The target was the dATP/dGTP diphosphohydrolase N-terminal domain-containing protein from Listeria booriae.

Target sequence: MKQVEIRSEVLGFAEQMEKRLQSHDDRPGWKKEPDAYLYDLLVSKVEKLGVTDFSDREAHLKLTTDIANFAMMLNDNMRRKEREHESRN

Starting minibinder sequence: SELRELLAAVRAERERVRRAFEASQPADSYGDDGPYTEAFERKRERYIRLALGENGEAVRARHRAPLRRHRGVQRGFLAIEAELRELIEEAER

Computed backbone of the complex, before any changes:
């Protein structure tokens, strides 16, 4: 089975994403959240990023990481629905 | 210089307006670092019901309108600051 080589930037970003997820461990997980709500949160973060001063490095890192995590959550929910559909067939 | 002091004052007012906007946002919305409280849970559940319900498109648009207004205000400040930076560069040439 072929393995995809992973760029160091992607692995580093994944670590940042995971740290952000762990800082929110007291919150409900995404697996039961409606996809439309997760999408709305994603859009809101993108709009907030657009008004954040470029010099505010910490805010930019947090916002881009949050955007990535919401995108990952949407992706994960879709993949789970596909696996559930395939297992019924 | 007086131009640099004016630029600093404009930047300070932009930051003050930004902080006031952030203070007006729900504390736990948009992945902020606050604790998950019962009040946050109630607001989240109410929003989900309304935003994903029959008139949800209007609810979502209304929820985002403050962000769009804030973006316009911020861009106005940034345009003024850009003009001041050009004047400063000309004056210090």
């Amino acid at each position: 089975m072929k393995q995809v080589e992973i760029r160091s930037e992607v692995l580093g970003f994944a670590e940042q994403m995971e740290k952000r997820l762990q800082s929110h461990d007291d919150r409900p997980g995404w697996k039961k959240e409606p996809d439309a709500y997760l999408y709305d949160l994603l859009v809101s973060k993108v709009e907030k990023l657009g008004v954040t001063d470029f010099s505010d490095r910490e805010a930019h890192l947090k916002l881009t990481t949050d955007i990535a995590n919401f995108a990952m959550m949407l992706n994960d929910n879709m993949r789970r629905k596909e696996r559930e559909h395939e297992s019924r067939n | 210089s007086e131009l640099r002091e004016l630029l600093a004052a404009v930047r300070a007012e932009r930051e003050r307006v930004r902080r006031a906007f952030e203070a007006s946002q729900p504390a736990d919305s948009y992945g902020d670092d606050g604790p998950y409280t019962e009040a946050f849970e109630r607001k989240r559940e109410r929003y989900i019901r309304l935003a994903l319900g029959e008139n949800g498109e209007a609810v979502r648009a209304r929820h985002r309108a403050p962000l769009r207004r804030h973006r316009g205000v911020q861009r106005g400040f940034l345009a003024i600051e850009a003009e001041l930076r050009e004047l400063i560069e000309e004056a210090e040439r």

All structures and effects on binding described here were computed, and none was measured in an experiment.

Predicted binding was preserved when the binder changed from D to N at position 33. The loop aspartate had formed a salt bridge with target R20, whereas the neutral amide found no lasting partner. That charge pair therefore seemed dispensable here. The starting design remained the reference, the best design so far and the basis for the next mutant.

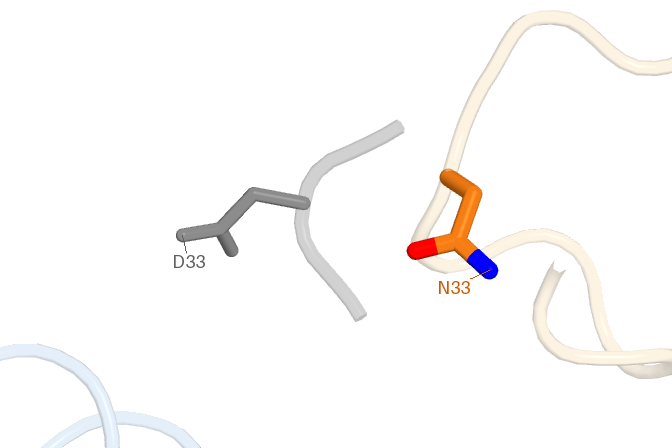
D to N at position 33, with the old side chain gray and the new one orange; target residues, blue in other close-ups, are too distant to appear. Each close-up shows one of several predicted models, with close polar atoms joined by dashes; the description keeps to bonds found in a majority of the models.

The mutant with S to L at position 29 and H to F at position 63 was predicted to gain affinity. Neither original residue had held a steady contact. Now L29, in the loop, made a backbone hydrogen bond to target R27, and F63, in helix 3, lay against target D40. Elsewhere, binder F40 met target R27 and binder I48 met target P34, although binder L52 and R64 lost some packing. Both mutations entered the reference, their separate contributions unresolved.

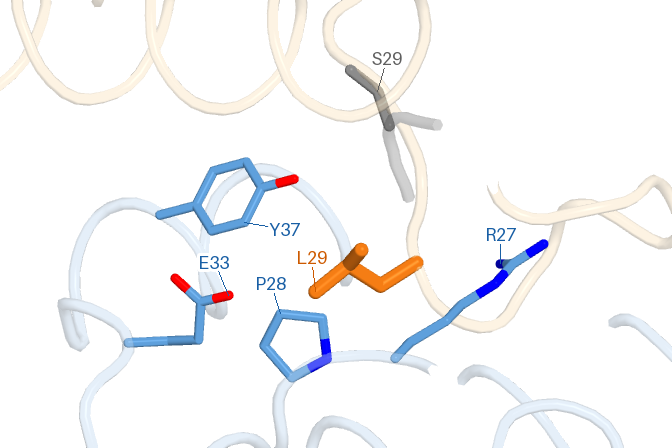
S to L at position 29, with target R27, P28, E33 and Y37.

Against this reference, I to W at position 48 gave weaker predicted binding. The isoleucine in helix 2 had fitted against target P34 and Y37. The mutant could not be placed reliably on the target, so it is only an inference that the indole was too bulky for this patch.

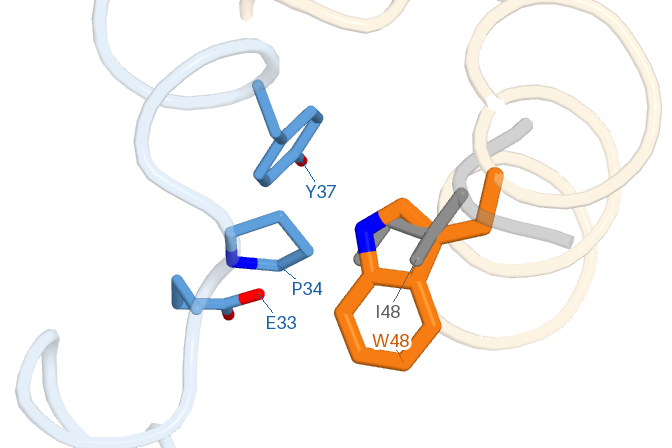
I to W at position 48, with target E33, P34 and Y37.

The mutant with Y to K at position 30 and D to N at position 32 was expected to bind far less avidly than the reference. In the binder's loop, Y30 had nestled among target L21, H24, F70 and M73 and hydrogen-bonded to the backbone of target P28, while D32 made backbone hydrogen bonds to target H24 and R27. No dependable complex emerged for the mutant. Lysine would plausibly suit that largely nonpolar site poorly, but either mutation could have caused the loss.

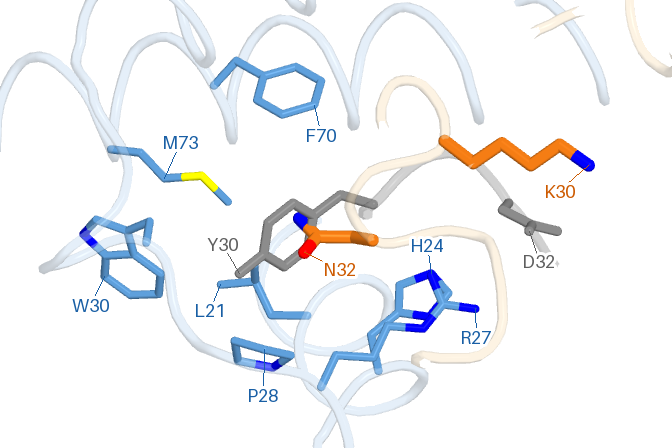
Y to K at position 30 and D to N at position 32, with target L21, H24, R27, P28, F70 and M73.

L to R at position 29 with E to Y at position 81 made a far worse predicted binder. L29 had supplied a backbone hydrogen bond to target R27, and E81 in helix 3 had no stable target contact. The mutant's placement was uncertain. Repulsion between the new arginine and target R27 was one possible cause, though an effect of the tyrosine could not be excluded.

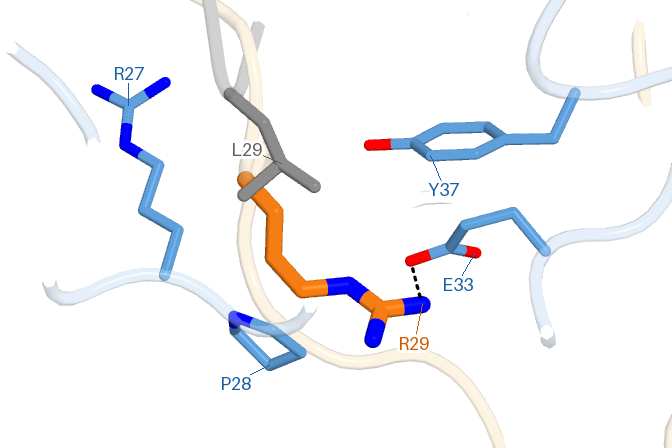
L to R at position 29, with target R27, P28, E33 and Y37.

Modelled engagement of the target waned sharply with R to P at position 60. This helix 3 arginine had rested on target A36, hydrogen-bonded to its backbone and formed a salt bridge with target D40. The mutant yielded no trustworthy arrangement. Proline lacks both the charge and the reach, and probably also disturbed the helix.

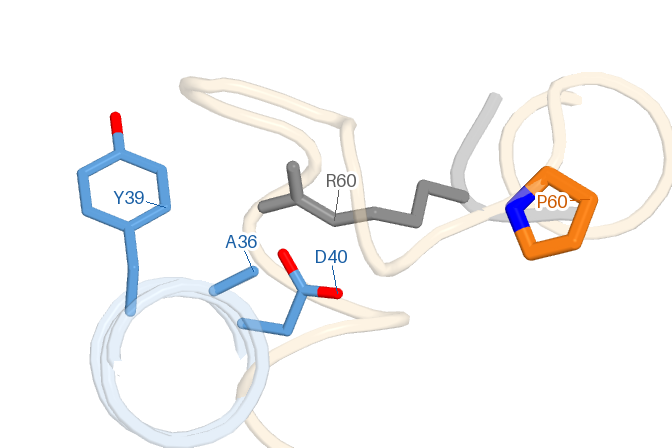
R to P at position 60, with target A36, Y39 and D40.

Predicted binding was impaired by F to H at position 63. Phenylalanine had leaned on target D40, and with histidine restored the binder's position became uncertain. This reversion isolated F63 as useful, perhaps because its larger, nonpolar ring covered the target helix better.

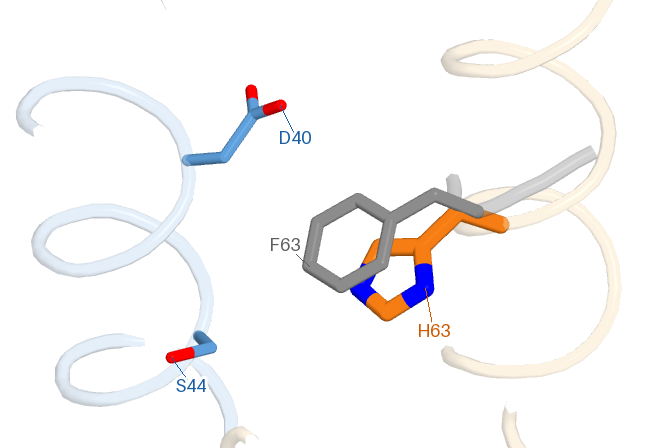
F to H at position 63, with target D40 and S44.

The mutant with Y to P at position 36 and I to V at position 48 was predicted to lose much of its affinity. The loop tyrosine had lain across target R27 and P28, and the isoleucine against target P34 and Y37. No reliable structure showed what replaced these contacts. Proline removed an aromatic surface and restricted the backbone, while valine trimmed a nonpolar side chain, and either could have mattered.

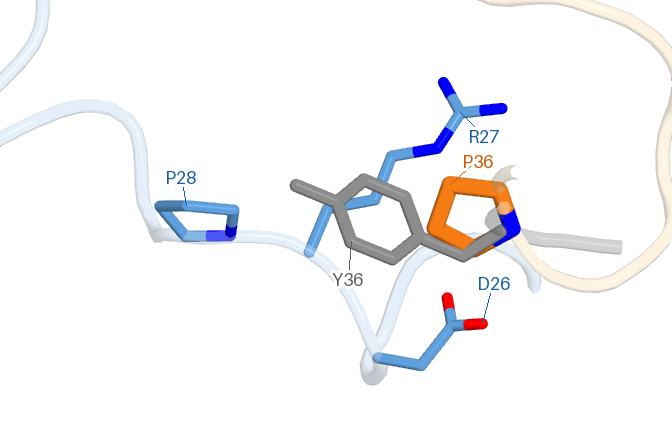
Y to P at position 36, with target D26, R27 and P28.

Compared with the reference, P to A at position 66 gave much stronger computed binding. Neither residue touched the target steadily. Nearby, however, binder R64 gained packing against target Y39 and binder L67 against target V43, while binder R60 lost its hydrogen bond to target A36. Alanine restores the backbone NH that proline lacks, so a more regular helix 3 probably presented its side chains better. This mutant became the reference.

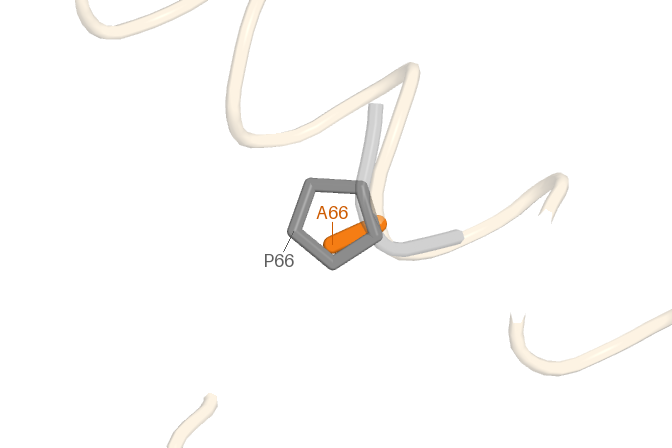
P to A at position 66, with no target residue near enough to show.

The mutant with Q to H at position 25 and F to N at position 63 was expected to bind less avidly. Loop residue Q25 had grazed target S44 and F63 had covered target D40, but neither replacement kept a contact. The binder shifted, losing the salt bridge from its D28 to target K45 and bringing its D33 near the like charge of target D66. The result agreed with a preference for phenylalanine at position 63, without isolating it.

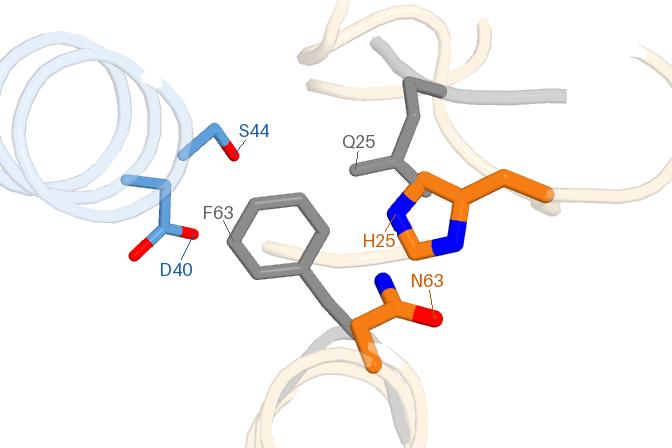
Q to H at position 25 and F to N at position 63, with target D40 and S44.

G to W at position 34 with L to N at position 67 made a worse predicted binder. Tryptophan kept the loop's backbone hydrogen bond to target R27 and added no contact. In helix 3, leucine had spanned target V43, S44 and E47, whereas asparagine reached only E47, and binder R64 lost its hold on target Y39 and D40. Reduced nonpolar packing seemed the likelier cause, although the mutations were not separated.

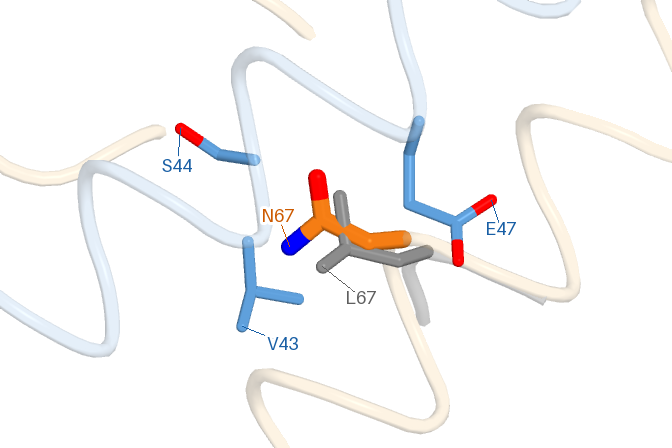
L to N at position 67, with target V43, S44 and E47.

Modelled engagement intensified with F to M at position 40 and L to T at position 52, both in helix 2. Methionine only brushed target R27, where phenylalanine had packed, and threonine kept leucine's contact with target P34. Binder R44 gained packing against target P28. The smaller side chains may have let the helix settle differently, but the contacts did not clearly explain the gain. Both mutations joined the reference.

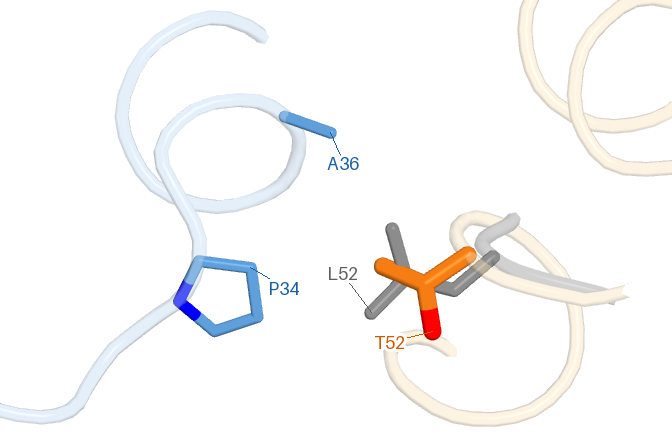
L to T at position 52, with target P34 and A36.

Predicted binding was preserved under L to Q at position 29 and Y to D at position 30. Glutamine exchanged a glancing contact with target L41 for a hydrogen bond to target S44, and aspartate skimmed target R27. In this reference Y30 no longer had a steady partner, which may explain why it was replaceable and cautions against trusting its earlier nonpolar site. Neither mutation was kept.

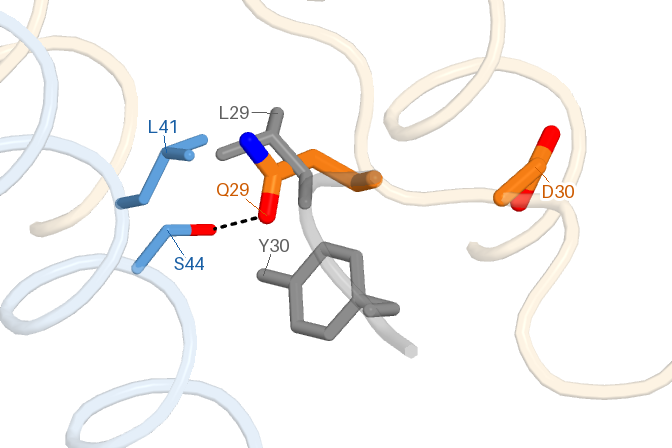
L to Q at position 29 and Y to D at position 30, with target L41 and S44.

R to P at position 60, now made in the updated reference, was predicted to cost a great deal of affinity. Arginine's packing against target A36 and salt bridge with target D40 gave way to a faint touch on D40, and binder R71 lost contact with target V51. As before, lost arginine contacts and a distorted helix were both plausible causes.

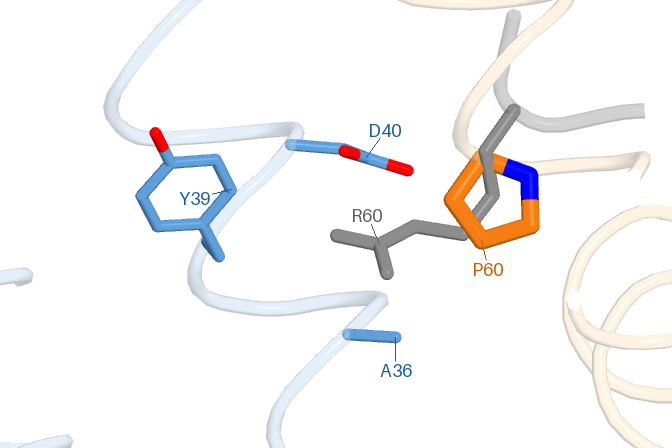
R to P at position 60, with target A36, Y39 and D40.

Relative to the reference, R to L at position 44 with L to G at position 67 gave far weaker predicted binding. Leucine at 44 still met target Y37 but lost arginine's salt bridge with target E33 and its packing against target P28. Glycine at 67 gave up target V43 and S44 and scarcely reached E47. The salt bridge from binder R71 to target E47 also disappeared. Helices 2 and 3 both lost contacts, so neither mutation could be blamed alone.

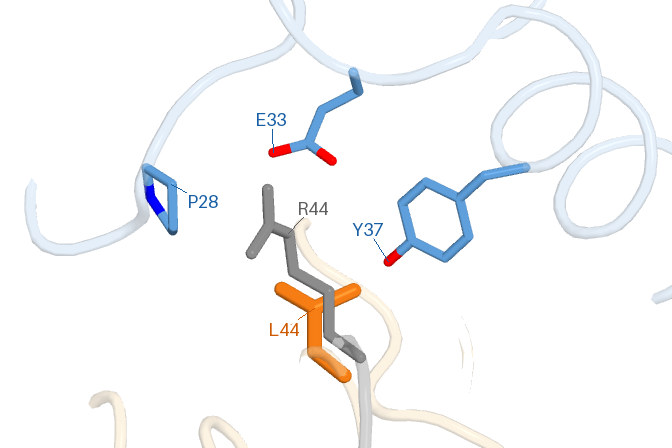
R to L at position 44, with target P28, E33 and Y37.

Modelled engagement persisted essentially unchanged with E to R at position 45 and I to V at position 48. Position 45 in helix 2 made no steady target contact with either charge, and valine retained the packing against target P34 and Y37. This tolerance suggested that proline at position 36 had driven the earlier loss, although the backgrounds differed. The reference was retained.

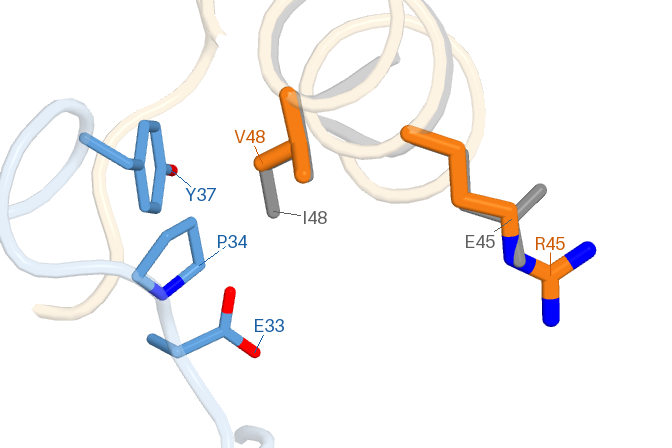
E to R at position 45 and I to V at position 48, with target E33, P34 and Y37.

The best design overall carried S to L at position 29, F to M at position 40, L to T at position 52, H to F at position 63 and P to A at position 66. It had a confidently modelled interface and was predicted to bind far better than the start.

Final sequence: SELRELLAAVRAERERVRRAFEASQPADLYGDDGPYTEAMERKRERYIRLATGENGEAVRARFRAALRRHRGVQRGFLAIEAELRELIEEAER

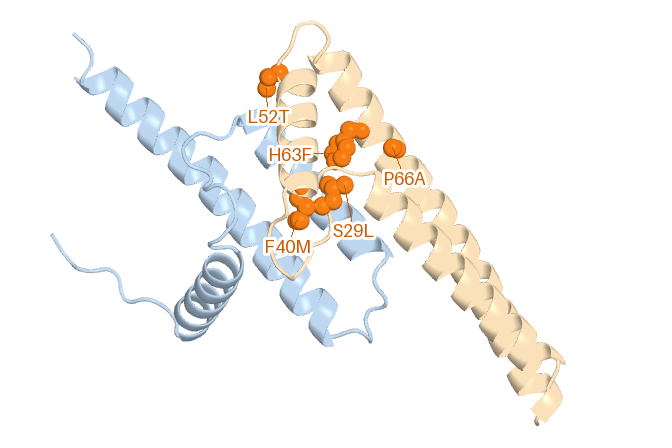
The final complex, with the target pale blue, the binder pale orange and the mutated side chains as orange spheres.

The predictions favored a binder that matched the target's acidic residues with arginines: R44 for target E33, R60 and R64 for target D40, and R71 for target E47. Around those pairs they favored close packing, with phenylalanine at 63 over target D40, leucine at 67 across target V43, S44 and E47, and isoleucine or valine at 48 against target P34 and Y37. Binder Y47, never mutated, bridged target Y37 and D40. In the binder's loop, aromatic Y36 covered target D26, R27 and P28, while positions 29, 30 and 33 tolerated some polar replacements.

The predictions disfavored proline in helix 3, tryptophan at 48 and histidine at 63. On the weaker evidence of paired mutations, they also disfavored proline at 36, leucine at 44, asparagine at 63 or 67, glycine at 67 and positive charge at 29 or 30. The largest predicted gain came from removing a helical proline that had no steady target contact of its own.